Reshaping a minibinder for a dinoflagellate Bet v I domain protein

The target is a Bet v I/Major latex protein domain-containing protein from Dinophyceae, the dinoflagellates.

Target sequence: MAPNAGYVLESAVIPADLNAVWNLIKPMTFKFSKSISQAKREEGEEVGSLGQFTVAYADNTVQTLRITEISERLPTKRSIGMEFVSSDPAVTYSSRMDQIIISSVTHGNSPGVFIEYSSDFSSDVSNAVLEDNKYKKREFFDDLMAFCGSAEPSAKKQKA

Starting minibinder, 64 residues: GIAEREKLLNGRQTLPELRRALREAEADQRAAARDPSGVTEREALEIQAAIILLRRMIRYKEKQ

Modelled complex:
């Protein structure tokens, strides 16, 4: 039997301040991502609240997700939980739960944020979808790292 | 051979290999469009998922 458990976890260390990374993720606009052409909340919804948002990818896939959890655990941890609602084009899985967790890396002279991005799929998910999800997360991290490394010199000065 | 299979399993496919696979998946999609009774809805979605994956892998490698 294939070891398709329906679970994907990717992680990385982002060389940035916790609040800087959180301010890029919490609005769910993903402006740092080159593979997302638009992500937006339902009209009138407040940033940082629970609710639905839509992600349009550069490949013309559009997904609707629902934010189910936002947690800001002082001083060093933040998380956001999401539930898959719909996709165009349609997907082969019945459900998906996503989570992004960021934690401060507190020791040393440079700021760092440990980020974990996971997806838990229903058992009807295909291998192609799981592999695509792994690459999607890696692109997310690469774009986030590039954005933080090139666009935030003042954050680095704060840590000198 | 075994080394080639391990490369594919470990995500070490080359860009030409990925582009060839993408053309084959796109051809499958066109064939399904010409004869919809020859594929199930699940099969059509799986072809589409493969195309999405292959395009993402190509984009990822082009940025390496």
């Amino acid at each position: 039997m294939a070891p398709n458990a329906g679970y994907v976890l990717e992680s990385a260390v982002i060389p940035a301040d916790l609040n800087a990374v959180w301010n890029l993720i919490k609005p769910m606009t993903f402006k740092f991502s080159k593979s997302i052409s638009q992500a937006k909340r339902e009209e009138g919804e407040e940033v940082g609240s629970l609710g639905q948002f839509t992600v349009a990818y550069a490949d013309n896939t559009v997904q609707t997700l629902r934010i189910t959890e936002i947690s800001e655990r002082l001083p060093t941890k933040r998380s956001i939980g999401m539930e898959f609602v719909s996709s165009d084009p349609a997907v082969t899985y019945s459900s998906r739960m996503d989570q992004i967790i960021i934690s401060s890396v507190t020791h040393g002279n440079s700021p760092g944020v440990f980020i974990e991005y996971s997806s838990d799929f229903s058992s009807d998910v295909s291998n192609a979808v799981l592999e695509d999800n792994k690459y999607k997360k890696r692109e997310f991290f690469d774009d986030l790292m590039a954005f933080c490394g090139s666009a935030e010199p003042s954050a680095k000065k704060q840590k000198a | 051979g075994i080394a080639e299979r391990e490369k594919l399993l470990n995500g070490r496919q080359t860009l030409p290999e990925l582009r060839r696979a993408l053309r084959e998946a796109e051809a499958d999609q066109r064939a399904a469009a010409r004869d919809p009774s020859g594929v199930t809805e699940r099969e059509a979605l799986e072809i589409q998922a493969a195309i999405i994956l292959l395009r993402r892998m190509i984009r990822y490698k082009e940025k390496q």

The site on the target combines a helical stretch from N127 to D142 with neighbouring loops, including P89 to T92, D124 and S126. All structures and binding effects here are computed, not measured.

Each variant is built on the best design so far, called the reference, and compared with it. The first reference is the starting design, which has no reliably modelled placement on the target.

Does the variant with R59->W and Y60->R in the binder's third helix, plus Q64->I at its tail, retain, exceed or fall short of the reference's binding? None of the old residues has assignable contacts.

Result: It is predicted to fall short. Its placement is also uncertain, so contacts cannot explain the decline.

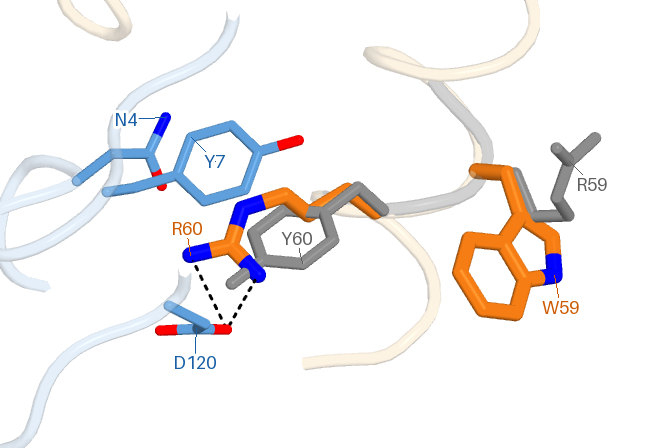
Y60->R and R59->W, superimposed near target N4, Y7 and D120, with old side chains gray, new ones orange and target residues blue. Here and below, any dashes link polar atoms that lie close in one sampled model; the text goes by what most predictions agree on, which may be fewer bonds.

What is the binding consequence of A49->E, which gives a third-helix alanine with no assignable contacts a longer, acidic side chain?

Result: Greatly enhanced predicted binding. The binder now has a well-defined placement, with E49 hydrogen bonding to target S126 and to both backbone and side chain of T92, while resting against T92 and V129. The carboxylate probably anchors the helix by accepting hydrogen bonds that a methyl group cannot. This variant becomes the reference.

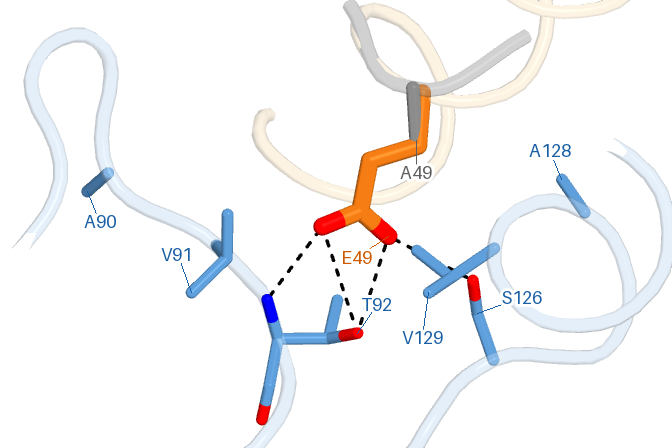
A49->E with target A90, V91, T92, S126, A128 and V129.

Binder E46, a turn away, only grazes target T92 and S126. Does E46->Q improve, impair or maintain binding?

Result: It likely impairs binding. Q46 finds no lasting partner, binder R42 loses its packing against target T92, and binder Q48 loses a hydrogen bond to the backbone of target A90. The cost may therefore be indirect.

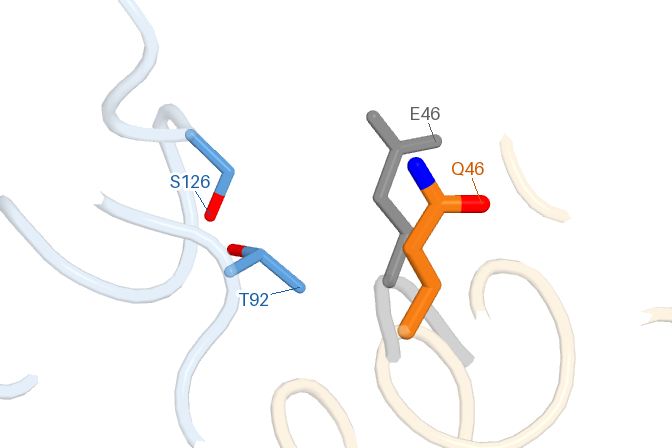
E46->Q with target T92 and S126.

In the third helix, L45 rests on target A90 and T92, E46 grazes T92 and S126, and L53 lies against target A128, E131, D132 and Y135. What is the verdict on L45->V, E46->H and L53->N together?

Result: Strongly detrimental in the prediction. The binder can no longer be placed reliably. Losing the nonpolar surface of both leucines is a plausible cause, but no single mutation can be blamed.

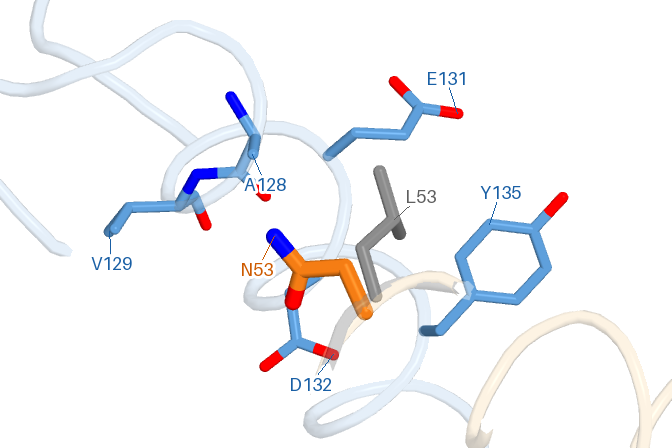
L53->N, superimposed near target A128, V129, E131, D132 and Y135.

Does L53->A alone, trimming the leucine that meets target A128, E131, D132 and Y135, make a better or a worse binder?

Result: A better binder, as modelled. A53 still sits against target A128 and D132. Binder Y60 gains packing with target R138 and E139 and a hydrogen bond to D142, although binder L9 loses its packing with target N127. The smaller side chain may let the helices settle together more favorably. A53 joins E49 in the reference.

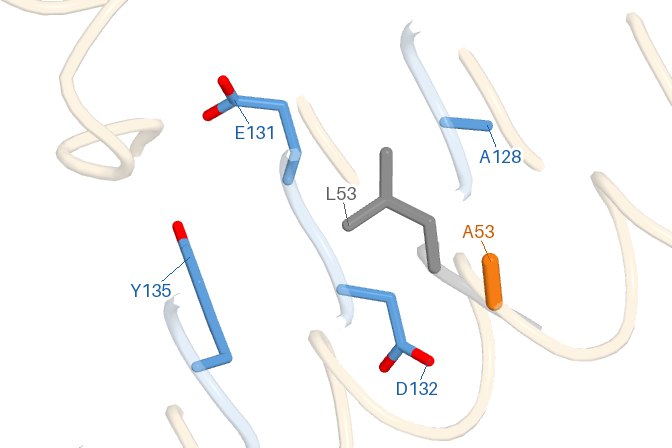
L53->A with target A128, E131, D132 and Y135.

What consequence does E46->Q have in this reference, where E46 only brushes target T92?

Result: Essentially none for predicted binding. Q46 brushes the same residue, and binder N10 gains contact with target N127. The earlier cost of this mutation seems to depend on its surroundings. The reference keeps E46.

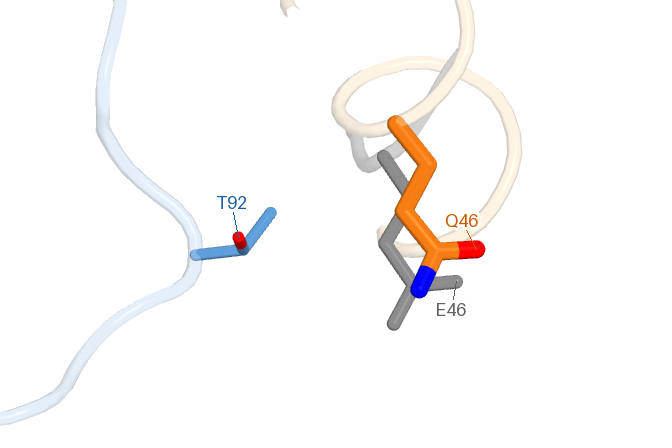
E46->Q with target T92.

R42, in the binder's third helix, leans on target T92 and hydrogen bonds to the backbone of target D124. Does R42->S retain, exceed or fall short of the reference's binding?

Result: It is predicted to fall far short, and no dependable complex emerges. Serine is probably too short to reach these target loops.

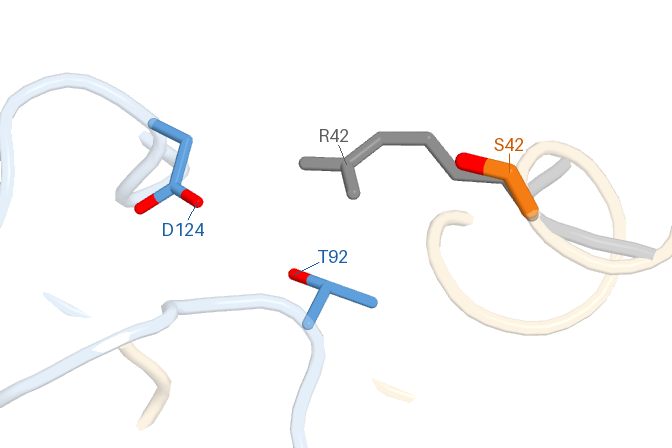
R42->S, superimposed near target T92 and D124.

Binder A53 sits against target A128 and D132. What is the binding consequence of A53->Y?

Result: Sharply reduced predicted binding, with the binder's placement now uncertain. An aromatic ring likely crowds the space between the helices, consistent with alanine outperforming leucine here.

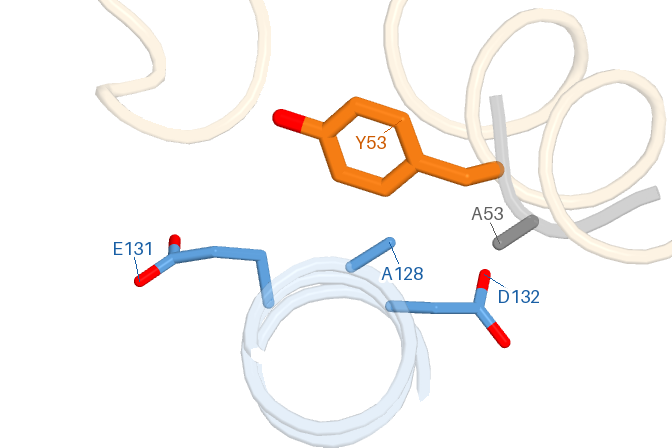
A53->Y with target A128, E131 and D132.

Binder loop residue L9 grazes target E131. In the third helix, E41 has no lasting partner and A50 brushes target A128. Do L9->F, E41->K and A50->Q together improve, impair or maintain binding?

Result: They likely improve it greatly. F9 spreads across target N127, A128 and E131, and binder E6 gains hydrogen bonds to the backbones of N127 and A128. K41 remains unengaged, and Q50 only brushes target A128. Hydrogen bonds from binder R42 to target D124 and from binder E49 to target S126 are lost. The broad phenylalanine ring is a plausible source of the gain, though its effect is not isolated. All three mutations enter the reference.

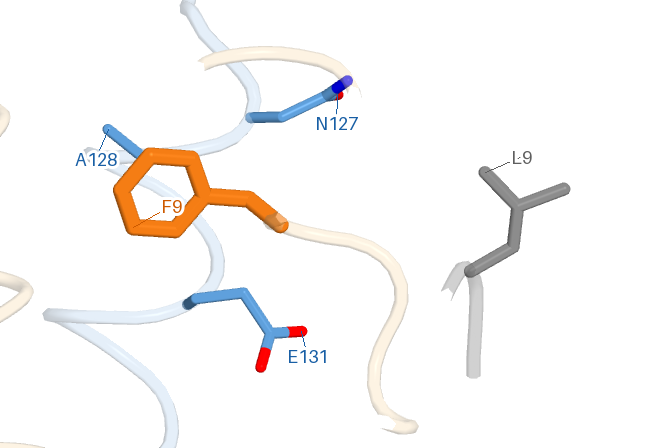
L9->F, superimposed near target N127, A128 and E131.

Binder loop residue G11 skims target E131, L45 rests on target A90, and A53 meets target A128 and D132. What is the verdict on G11->Y, L45->V and A53->M?

Result: Highly detrimental to modelled binding. Y11 makes no stable contact, while V45 and M53 keep the old partners. The binder shifts, however, and its R56 loses packing with target Y135 and E139 and its salt bridge to E139. Methionine may wedge the helices apart, though the other mutations could contribute.

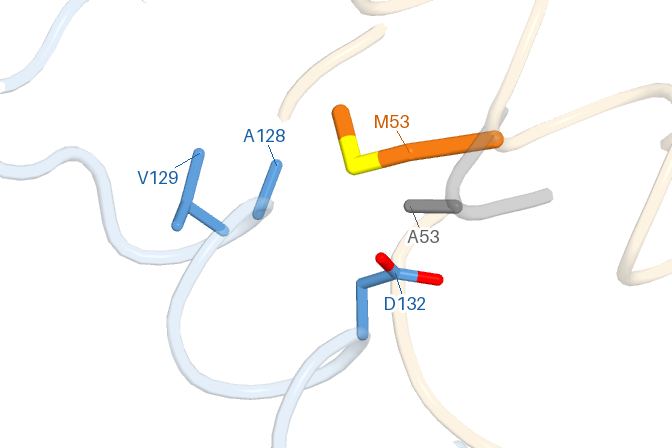
A53->M with target A128, V129 and D132.

Binder F9 covers target N127, A128 and E131. Late in the third helix, R59 forms a salt bridge with target E139 and K61 grazes target Y135. Do F9->Q, R59->A and K61->L make a better or a worse binder?

Result: A much worse binder, by prediction. L61 packs against target Y135, but Q9 and A59 hold no steady contacts, and binder E6 loses its hydrogen bonds to the target backbone. The new nonpolar contact apparently cannot offset these combined losses.

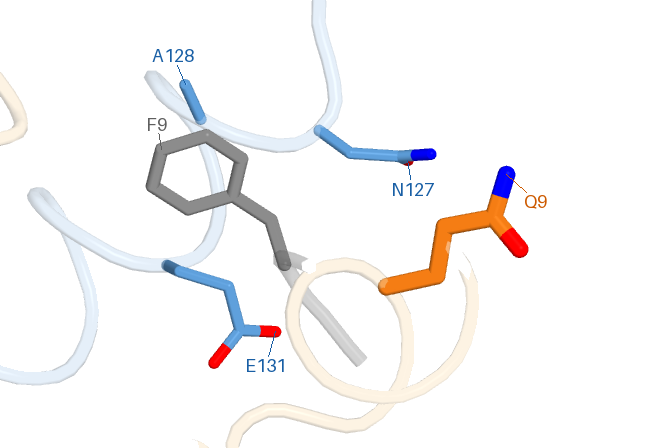
F9->Q with target N127, A128 and E131.

Binder F9 covers target N127, A128 and E131, L45 rests on target A90, and E49 hydrogen bonds to target T92 and touches V129. What consequence do F9->N, L45->V and E49->H have?

Result: Predicted binding becomes much weaker. N9 keeps only target E131, and V45 moves to target T92. H49 hydrogen bonds to the backbone of target A90 and lies against V91 and V129, while binder Q50 settles onto target A128. These contacts seem poor substitutes for those of the glutamate and the ring, whose separate shares are unknown.

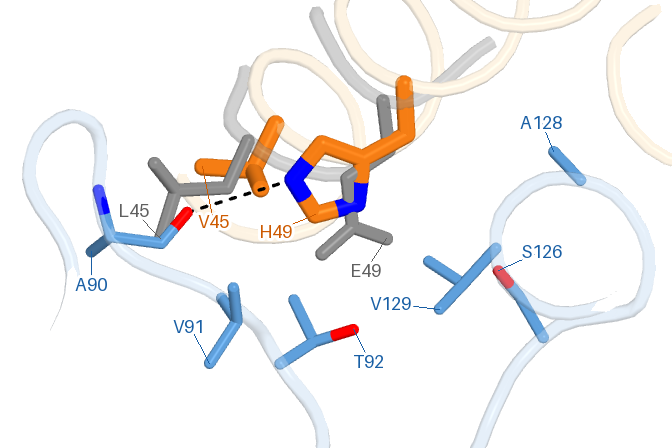
E49->H and L45->V with target A90, V91, T92, S126, A128 and V129.

Binder R42 now hydrogen bonds to the backbone of target T92. Does R42->Q retain, exceed or fall short of the reference's binding?

Result: It falls far short in the prediction, leaving no trustworthy placement. Glutamine can also donate hydrogen bonds, so that ability alone seems insufficient; arginine's greater size may matter.

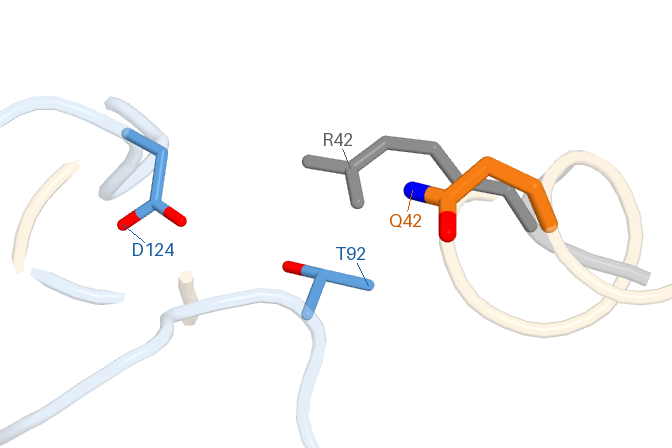
R42->Q, superimposed near target T92 and D124.

E6, in the binder's first helix, bonds to the backbones of target N127 and A128, and E46 grazes target T92. Third-helix R56 forms salt bridges with target D59, D132 and E139, and lies against Y135 and the like-charged K136. What is the binding consequence of E6->V, E46->L and R56->E?

Result: Greatly reduced predicted binding. The binder docks differently, with L46 against target K77 and neither V6 nor E56 steadily engaged. A negative charge facing that acidic cluster is probably repelled, and valine's side chain cannot hydrogen bond, but these effects are not separated.

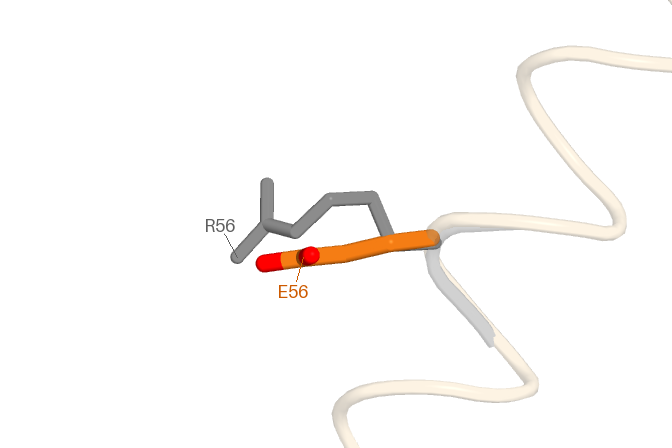
R56->E, superimposed, with no target residue near enough to draw.

Binder F9 covers target N127, A128 and E131, Q48 rests on target P89, and Y60 lies along target Y135, R138, E139 and D142, hydrogen bonding to D142. Do F9->L, Q48->W and Y60->I improve, impair or maintain binding?

Result: They likely impair it severely, and the binder's position becomes unclear. Lost aromatic packing, crowding of the target loop by tryptophan, or both could be responsible.

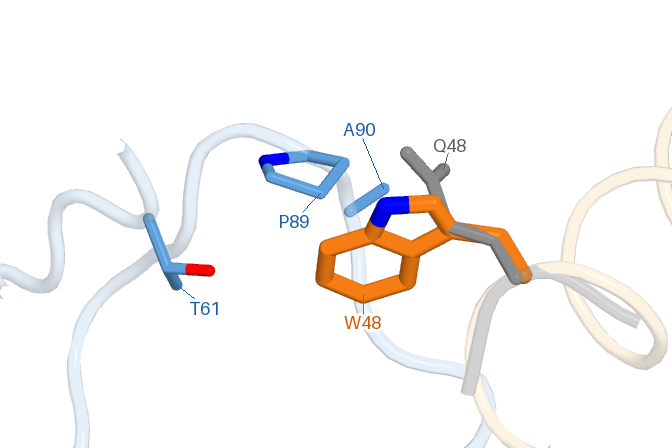
Q48->W, superimposed near target T61, P89 and A90.

Along the third helix, L45 meets target A90, A53 meets target A128 and D132, and M57 meets target E131 and Y135. What is the verdict on L45->R, A53->Y and M57->F?

Result: Strongly detrimental as computed, with no reliable docking. A53->Y alone has a similar effect in an earlier reference and may suffice here, so little can be inferred about its companions.

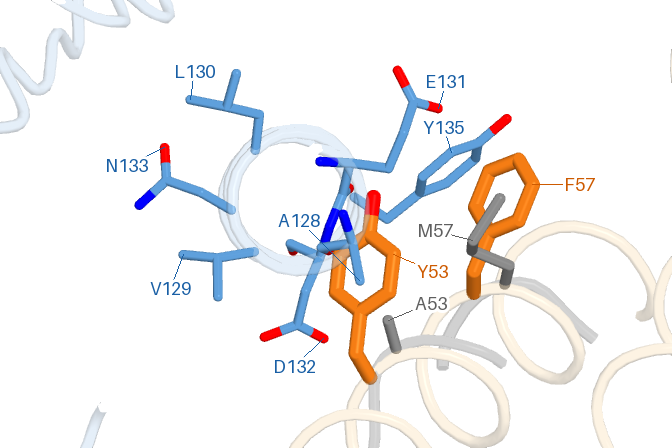
A53->Y and M57->F, superimposed near target A128, E131, D132, Y135 and their neighbours.

Does R42->F, replacing the arginine that bonds to the backbone of target T92, make a better or a worse binder?

Result: Neither; predicted binding stays comparable. F42 packs against target T92 without the hydrogen bond. Since serine and glutamine fare so poorly, a large side chain seems more important here than positive charge. The reference keeps R42.

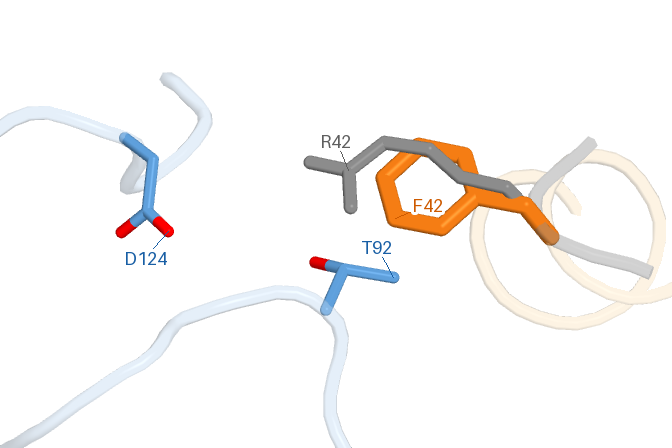
R42->F with target T92 and D124.

The best design overall carries L9->F, E41->K, A49->E, A50->Q and L53->A. It has a confidently modelled interface and is predicted to bind far better than the start.

Final sequence: GIAEREKLFNGRQTLPELRRALREAEADQRAAARDPSGVTKREALEIQEQIIALRRMIRYKEKQ

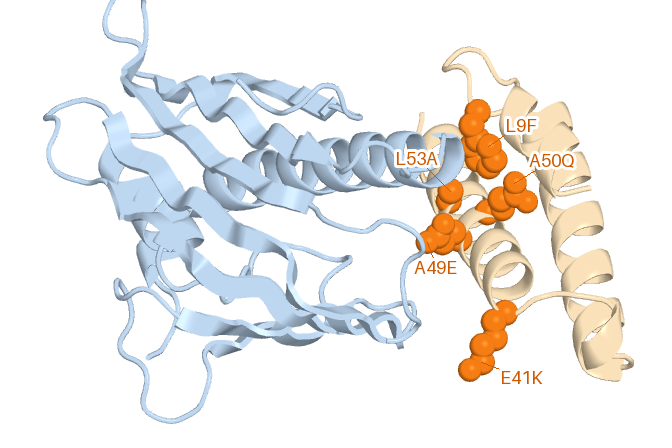
The whole final complex, with the target pale blue, the binder pale orange and side chains that differ from the start as orange spheres.

What does this target want from a binder? The predictions favor a helix spanning the target's P89 to T92 loop and its N127 to D142 helix. Single mutations give the clearest guidance: glutamate at binder position 49 to hydrogen bond with target T92, a small alanine at 53 against target A128 and D132, and a large residue, arginine or phenylalanine, at 42.

Contacts and combined mutations suggest the rest. Binder F9 and E6 hold the region around target N127 and A128, positive R56 and R59 meet the acidic patch around target E139, and aromatic Y60 reaches target D142. Binder L45, Q48 and M57 supply further packing. The predictions disfavor bulk at binder position 53 and serine or glutamine at 42. With less certainty, they also argue against a negative charge at 56 and against removing the rings at 9 and 60.